Antibody variants against a Thermoprotei RuvB winged helix protein

A loop glutamate, set between a proline and a lysine, stood out in this site as the residue where the antibody's heavy and light chains met on the target. The target was a RuvB C-terminal winged helix domain-containing protein from Thermoprotei, and the binder was an antibody Fv. All structures and changes in binding described here were predicted by computer, and none was measured experimentally.

Target sequence: MPCRRSNPLDETGKAILKALNELNKPAGCKEIAEKAGLETRKVMGKIRSLLNNGFIERPEKGRYIITEKGRQAVA

Starting design: VH: QVQLVQSGAEVKKPGASVKVSCKAFGYTSIDALIHWVRQAPGQGLEWVGWIYLKYGVTNYAQKFQGRVTMTRDTSISTAYMELSRLRSDDTAVYYCARAYHGTSSLPIWGQGTMVTVSS VL: DIQMTQSPSSVSASVGDRVTIACRASESIDDDLNWYQQRPGKAPQLLIYAASNLQSGVPSRFSGSGSGTDFTLTINSLQPEDFATYYCQQDDNSPFTFGGGTKLEIK

Modelled complex:
């Protein structure tokens, strides 16, 4: 199987986006992880890829919010 | 070429409210973070807060909490800042600015709106 | 709140001089530090973001350095258009506070 570590929309990425979509507010990795049922380290490891690809925004350090692109990806 | 154009100067009495608009031209992403920053005459810059245009989520400096309301109308790419119970020390130029994606550095500024509060 | 202390509050210099402006944060802000230039009657303009990254269109005579609490803006070979007020701002945590400003005046 090819290594897809940079794929923003794998299972982890989609779970993060769904969690942020439900939260609909800026949230840190710990809160996202709790909502998504993920380990915080998995969220931390994926969050930069989601940010760089425009699925989330970072209004403040360590706090993230879903973008319209992100909502469409999990709609 | 993104441009922010703000509403015109306002003169208000103490106790009144003011609502300043900030319209974006060019790139019209509704995922933009718009910051508001003010500057009293001869003074430095003071951060007021931000609004995330798509969802209307806001964050205000505690100094303004309870007196400032930031809103938007995404259909016309416009952000608003309303400041209530005005005092003379609210006299300032009020700027809107758009953040880079992923940061709160501010590459794009409106021209500023002078708000004068005098009895 | 993170306090941002700029020094000096003003500096007189001549065209061609090298000028250094300091900014200190009351706690570590990593590299979350921006520099702005403001000419009289104009909106601020971004010069440097993330402590050391030159904003597009800004002349290379401007540079930024530092991390943690101590930051510096350097202007090499001052030009007439550089006489303005300069502000640092942290964007680490809200409120996103500014330094008090440094007015650069012609000698």
């Amino acid at each position: 199987m090819p290594c897809r570590r940079s794929n923003p929309l794998d299972e982890t990425g989609k779970a993060i986006l769904k969690a942020l979509n439900e939260l609909n507010k800026p949230a840190g990795c710990k809160e996202i992880a709790e909502k998504a049922g993920l380990e915080t380290r998995k969220v931390m490891g994926k969050i930069r890829s989601l940010l760089n690809n425009g699925f989330i925004e970072r209004p403040e350090k360590g706090r993230y919010i879903i973008t319209e692109k992100g909502r469409q990806a999990v709609a | 070429q993104v441009q922010l154009v703000q509403s015109g100067a306002e003169v208000k009495k103490p106790g009144a409210s003011v609502k300043v608009s900030c319209k974006a031209f060019g790139y019209t992403s509704i995922d933009a973070l718009i910051h508001w920053v003010r500057q009293a005459p001869g003074q430095g810059l003071e951060w007021v807060g931000w609004i995330y245009l798509k969802y209307g989520v806001t964050n205000y400096a505690q100094k303004f909490q309870g007196r400032v309301t930031m809103t938007r109308d995404t259909s016309i790419s416009t952000a608003y800042m309303e400041l209530s119970r005005l005092r003379s020390d609210d006299t300032a130029v009020y700027y809107c600015a758009r953040a880079y994606h992923g940061t709160s550095s501010l590459p794009i500024w409106g021209q500023g709106t002078m708000v004068t509060v005098s009895s | 709140d993170i306090q941002m202390t700029q020094s000096p509050s003003s500096v007189s210099a001549s065209v061609g001089d090298r000028v250094t402006i300091a900014c200190r944060a009351s706690e570590s802000i990593d590299d979350d530090l921006n520099w702005y230039q403001q000419r009289p009657g104009k909106a601020p303009q971004l010069l440097i973001y993330a402590a050391s990254n030159l904003q597009s269109g800004v002349p290379s005579r401007f540079s930024g350095s530092g991390s943690g609490t101590d930051f510096t803006l350097t202007i090499n070979s001052l030009q007439p258009e550089d006489f303005a007020t300069y502000y640092c701002q942290q964007d680490d945590n809200s409120p996103f506070t500014f330094g008090g400003g440094t007015k650069l005046e012609i000698k």

Residues are numbered sequentially along each chain. Each variant carried one swap and was compared with the template, meaning the best design up to that point.

Heavy-chain S104Y, in CDR-H3, greatly reduced predicted binding. The serine had hydrogen-bonded to the backbone of target P59. The variant could not be placed reliably on the target, possibly because a tyrosine ring was too large to sit so near that backbone.

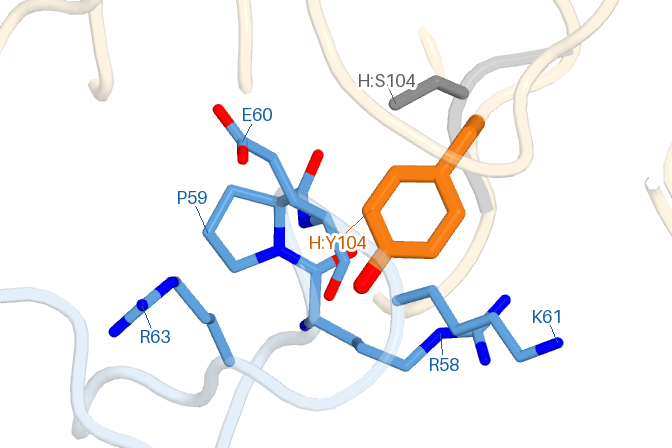
Heavy-chain S104Y overlaid on the template's pose, with the old side chain in gray, the new one in orange, and target R58, P59, E60 and K61 in blue. In every panel, a dashed line is a polar contact in that particular model; the text goes by what most predictions agree on, which may be fewer bonds.

Heavy-chain H101R, in the same loop, was predicted to diminish binding sharply. The histidine had rested against target E57 and hydrogen-bonded to both that residue and the backbone of target L51. Arginine gave no dependable pose, suggesting that a positive charge near the glutamate could not replace the ring's geometry.

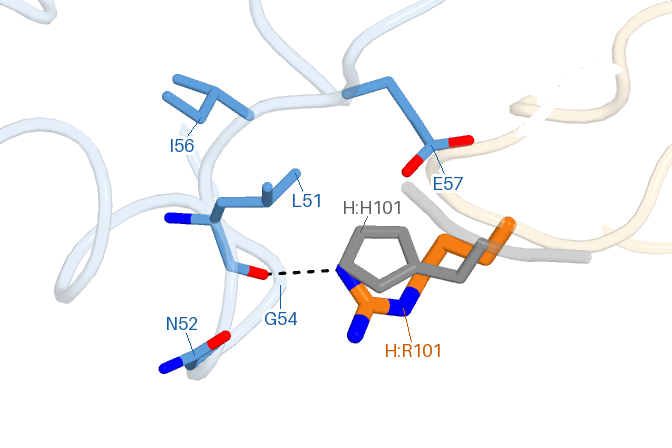
Heavy-chain H101R beside target L51, I56 and E57.

With heavy-chain D31N, in CDR-H1, predicted binding was much reduced. The aspartate had lain against target T67 and E68 and hydrogen-bonded to the E68 backbone. The variant's placement was uncertain, and since asparagine can make a similar bond, the contacts did not explain the loss.

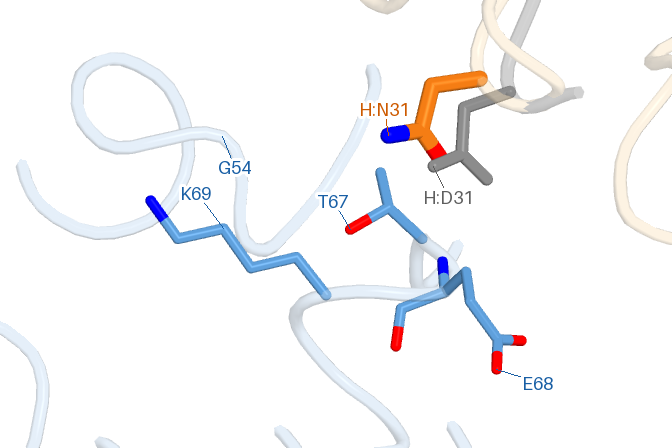
Heavy-chain D31N overlaid on the template's pose near target T67, E68 and K69.

Heavy-chain L33K, also in CDR-H1, strongly reduced predicted binding. Leucine had made nonpolar contact with target E57 and P59, and the lysine variant had no clear binding mode. The cost of burying a charge beside the proline may have outweighed any attraction to the glutamate.

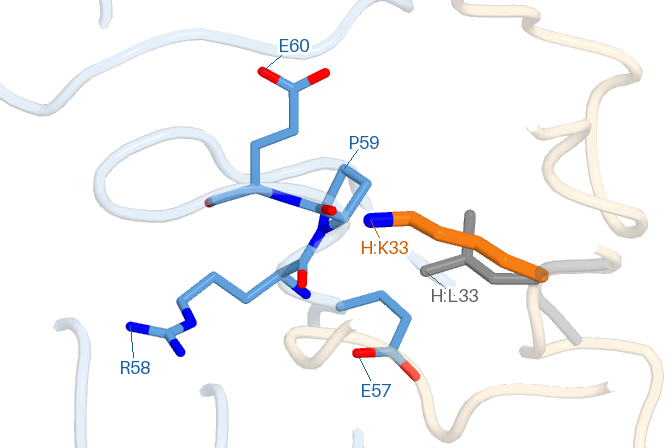
Heavy-chain L33K overlaid on the template's pose near target E57 and P59.

Heavy-chain L33Y was predicted to diminish binding severely. No trustworthy complex emerged to show the ring taking over leucine's contacts with target E57 and P59. The space there was probably too tight for tyrosine.

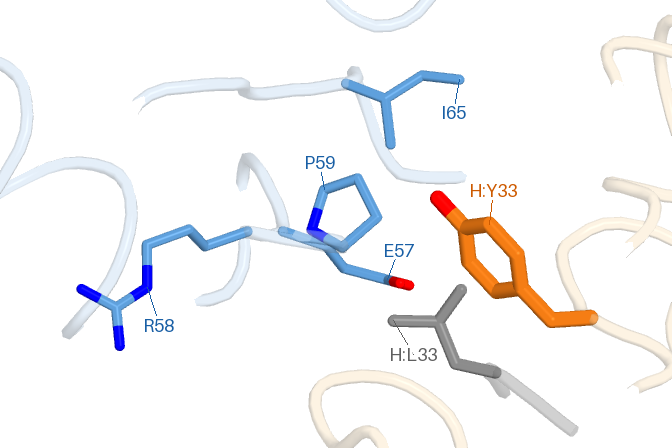
Heavy-chain L33Y with target E57, P59 and I65.

In CDR-H2, heavy-chain Y55V left predicted binding far lower. The tyrosine had covered target I65, I66 and R71 and hydrogen-bonded to R71. Valine, short and lacking a hydroxyl, presumably could not span this patch, though the variant's pose was too uncertain to confirm that.

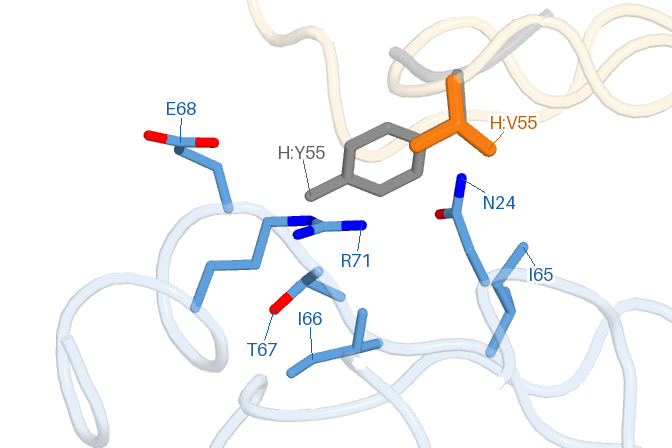
Heavy-chain Y55V overlaid on the template's pose near target I65, I66 and R71.

Heavy-chain D31K reduced predicted binding, though less steeply than asparagine had. The variant had no reliable pose, and lysine may have been unable to reproduce aspartate's bond to the target E68 backbone. Charge alone seemed a poor explanation, since reversing it cost less than removing it.

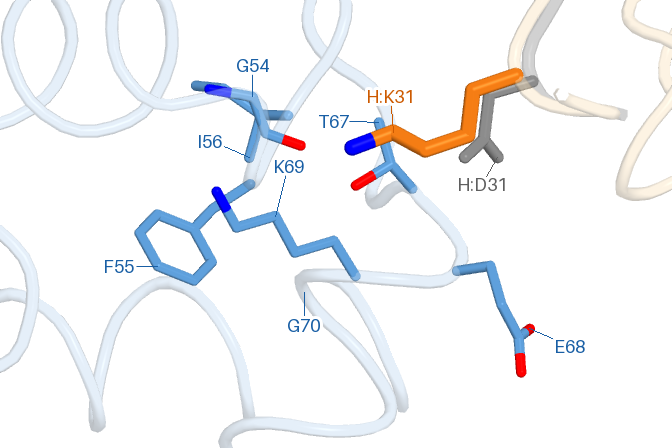
Heavy-chain D31K overlaid on the template's pose near target T67, E68 and K69.

The CDR-H3 swap heavy-chain T103W was predicted to diminish binding greatly. Threonine had only grazed target R58, so there was little contact to lose. The tryptophan variant's position was unresolved, perhaps because its bulk crowded the target or reshaped the antibody loop.

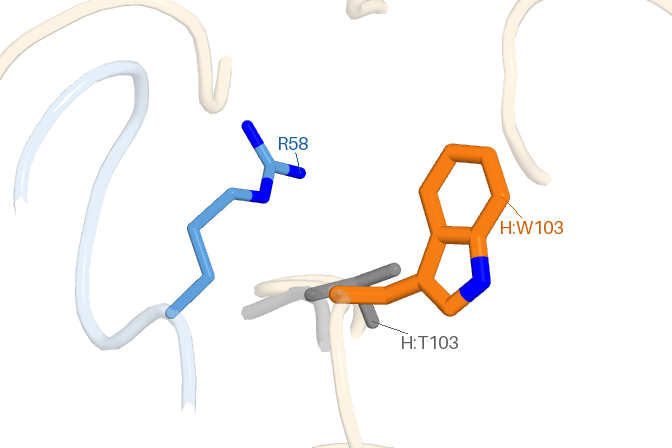
Heavy-chain T103W next to target R58.

For heavy-chain G102N, predicted binding was sharply reduced. This CDR-H3 glycine had used its backbone to hydrogen-bond with target E57 and R58. No convincing pose was found with asparagine, whose side chain may have prevented such a close approach.

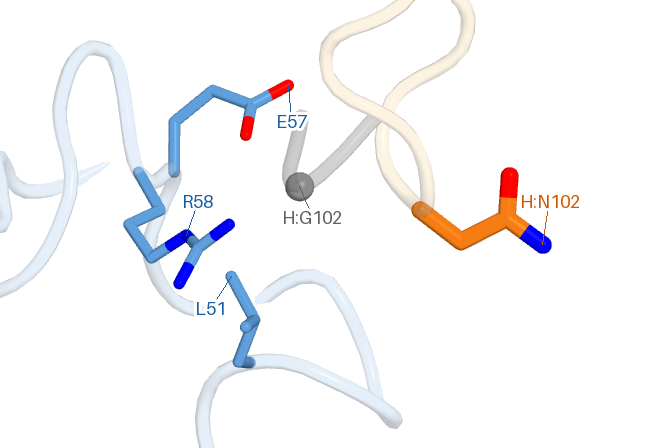
Heavy-chain G102N overlaid on the template's pose near target L51, E57 and R58.

Light-chain S94K, in CDR-L3, reduced predicted binding by a wide margin. Serine had hydrogen-bonded to target E60. Lysine could in principle pair with that glutamate, but the complex was poorly defined, and the long side chain probably fitted badly among the antibody residues already surrounding E60.

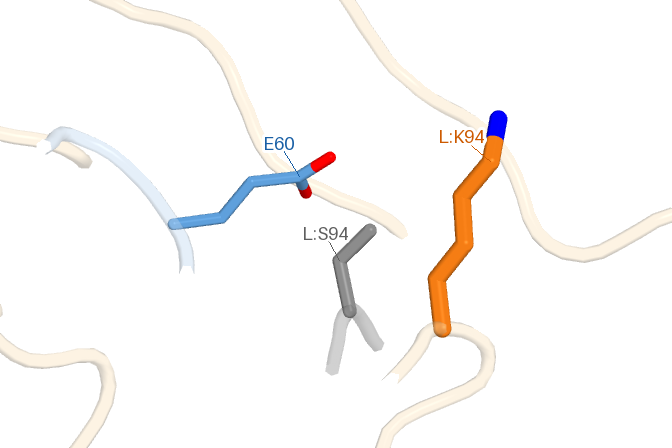
Light-chain S94K next to target E60.

Heavy-chain G102H was predicted to diminish binding heavily. As with asparagine, there was no reliable pose in which to look for glycine's backbone bonds to target E57 and R58. Together, these swaps suggested that the position lacked room for a side chain or needed glycine's backbone flexibility.

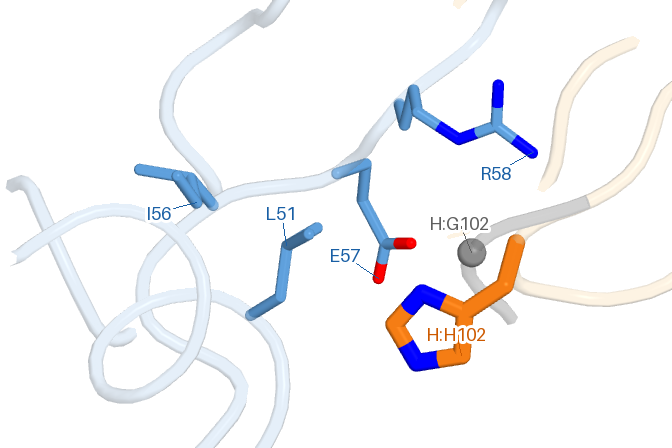
Heavy-chain G102H with target L51, E57 and R58.

Heavy-chain L33V improved predicted binding, and this variant became the template. Valine touched target E57 and P59 just as leucine had, so no new contact accounted for the gain. Given the lysine and tyrosine results, a compact nonpolar side chain seemed to fit this spot best.

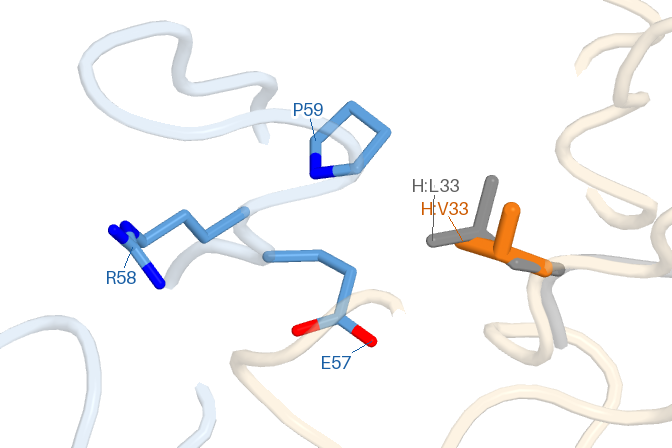
Heavy-chain L33V with target E57, R58 and P59.

On the new template, heavy-chain H101D greatly reduced predicted binding. Histidine's bonds to target L51 and E57 disappeared, and aspartate made no lasting contact, plausibly because E57 repelled it. The antibody also shifted: heavy-chain D31 lost its contacts with target T67 and the E68 backbone and came near the like-charged E57, while heavy-chain V33 parted from E57. Heavy-chain Y52 gained a hydrogen bond to target E57 and contact with P59, which evidently did not compensate.

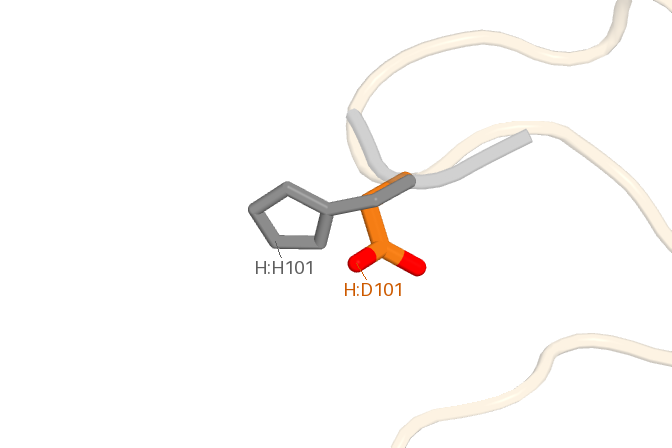
Heavy-chain H101D, with the template overlaid on the variant's pose and no target residue near enough to draw.

Heavy-chain N59D, in CDR-H2, was predicted to diminish binding drastically. Asparagine had hydrogen-bonded to target E60, and the variant could not be positioned with confidence. Replacing a hydrogen-bond donor with a negative charge beside a glutamate likely turned attraction into repulsion.

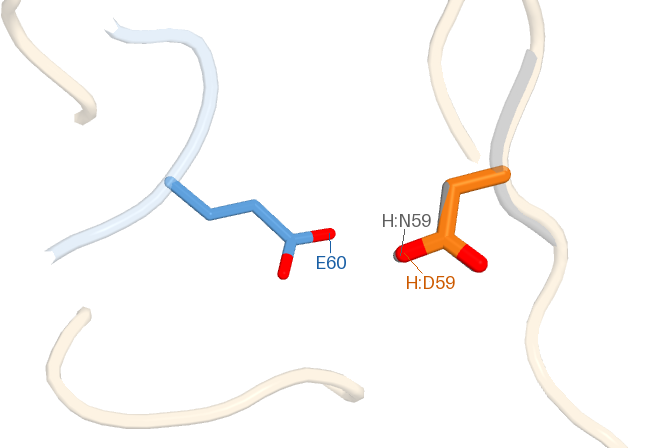
Heavy-chain N59D overlaid on the template's pose near target E60.

Heavy-chain K54F, also in CDR-H2, was predicted to boost binding and joined L33V in the template. Lysine had touched target E68 and formed a salt bridge with it, whereas phenylalanine lay across target T67, E68 and R71. Nearby, heavy-chain I30 gained contact with target E68, and heavy-chain Y55 came against target N24 and hydrogen-bonded to it. A ring covering the carbon portions of polar side chains, together with these adjustments, appeared to be worth more than the salt bridge.

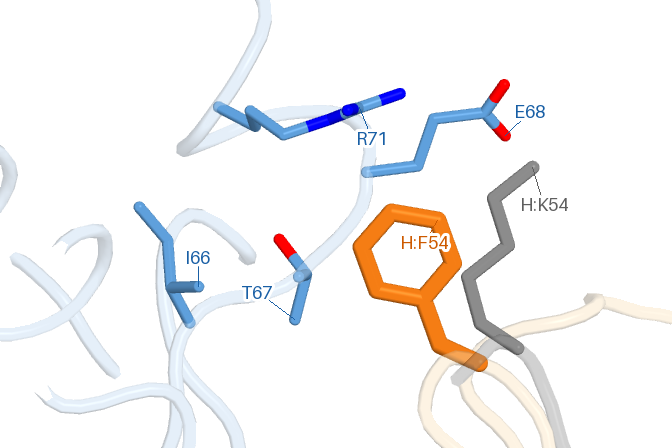
Heavy-chain K54F with target T67, E68 and R71.

With heavy-chain W50N, predicted binding was severely reduced. This CDR-H2 tryptophan had pressed against target P59 and E60 and hydrogen-bonded to E60. The variant lacked a credible pose. Asparagine can also donate a hydrogen bond, so the missing ring surface and reach were the likelier cause.

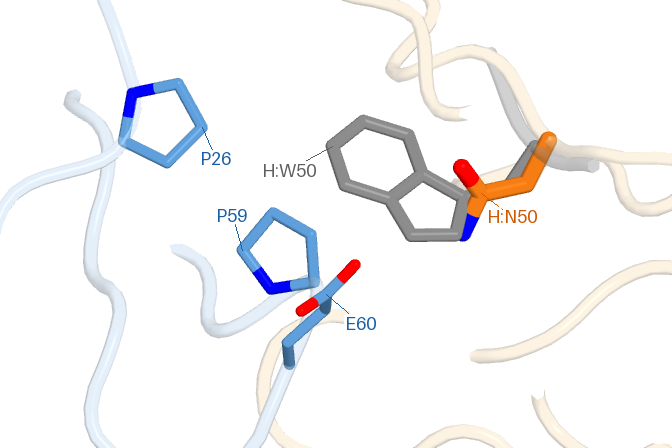
Heavy-chain W50N overlaid on the template's pose near target P26, P59 and E60.

Heavy-chain S104T improved predicted binding and was carried forward with L33V and K54F. Serine's hydrogen bond to the target P59 backbone gave way to only glancing contact with target R58, P59 and E60, so the contacts did not explain the gain. Threonine's branch may have steadied CDR-H3 while avoiding the bulk of tyrosine.

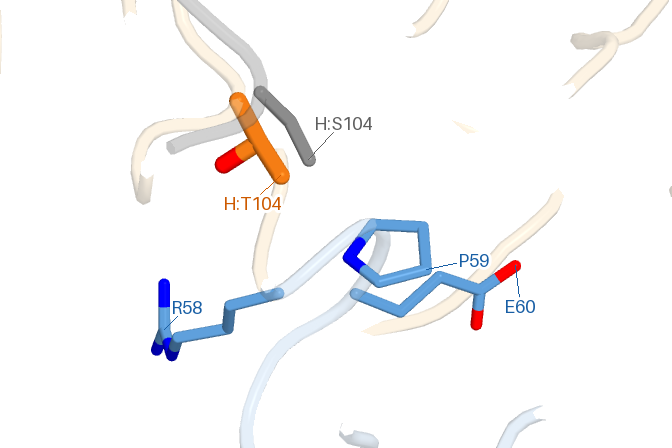
Heavy-chain S104T with target R58, P59 and E60.

Heavy-chain D31N, repeated on this template, left predicted binding essentially unchanged and was not kept. Asparagine preserved aspartate's contact with target T67 and its hydrogen bond to the E68 backbone. The same swap had been very costly in the starting design, so the intervening changes may have made the interface more tolerant here.

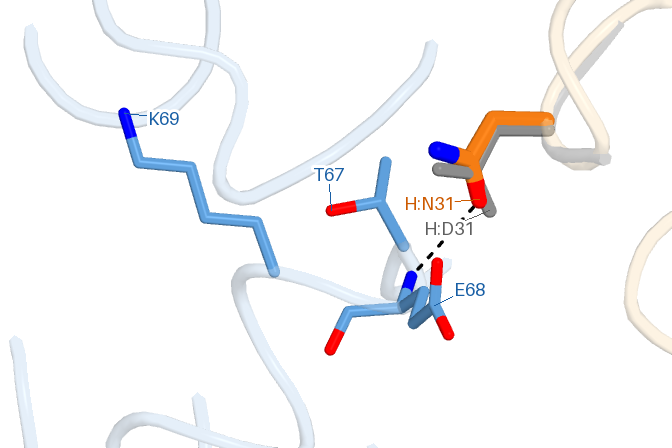
Heavy-chain D31N with target T67, E68 and K69.

The best design overall was heavy-chain L33V+K54F+S104T. Its predicted binding was greatly improved over the starting design, and its interface was modelled with confidence.

Final design: VH: QVQLVQSGAEVKKPGASVKVSCKAFGYTSIDAVIHWVRQAPGQGLEWVGWIYLFYGVTNYAQKFQGRVTMTRDTSISTAYMELSRLRSDDTAVYYCARAYHGTTSLPIWGQGTMVTVSS VL: DIQMTQSPSSVSASVGDRVTIACRASESIDDDLNWYQQRPGKAPQLLIYAASNLQSGVPSRFSGSGSGTDFTLTINSLQPEDFATYYCQQDDNSPFTFGGGTKLEIK

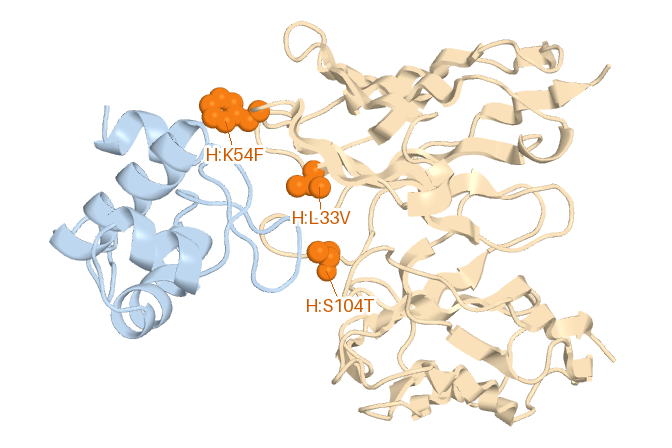
The whole final complex, with the target in pale blue, the antibody in pale orange, and the side chains of heavy-chain L33V+K54F+S104T as orange spheres.

Taken together, the predictions favored a close fit along the target loop from E57 to K61. Target E57 was best served by histidine at heavy-chain 101 and glycine at 102, and target P59 by a compact nonpolar residue at heavy-chain 33 and tryptophan at 50. Target E60 was held by neutral hydrogen-bond donors, namely heavy-chain W50 and N59 and light-chain S94, with light-chain F96 alongside. In the final model, target K61 formed salt bridges with light-chain D30, D32 and D92, although no variant tested those aspartates or F96.

Along the target stretch from I65 to R71, the predictions favored aromatic rings: phenylalanine at heavy-chain 54 and tyrosine at 55, beside the untested heavy-chain Y52. Aspartate was the safest partner for the target E68 backbone at heavy-chain 31, where tolerance of asparagine depended on the template. Threonine was the preferred residue of those tried at heavy-chain 104.

The predictions argued against acids facing target E57 or E60, and against long basic side chains at heavy-chain 33 and 101 or light-chain 94, despite the nearby glutamates. They also disfavored shrinking heavy-chain W50 or Y55, and adding bulk at heavy-chain 33 or 102 to 104.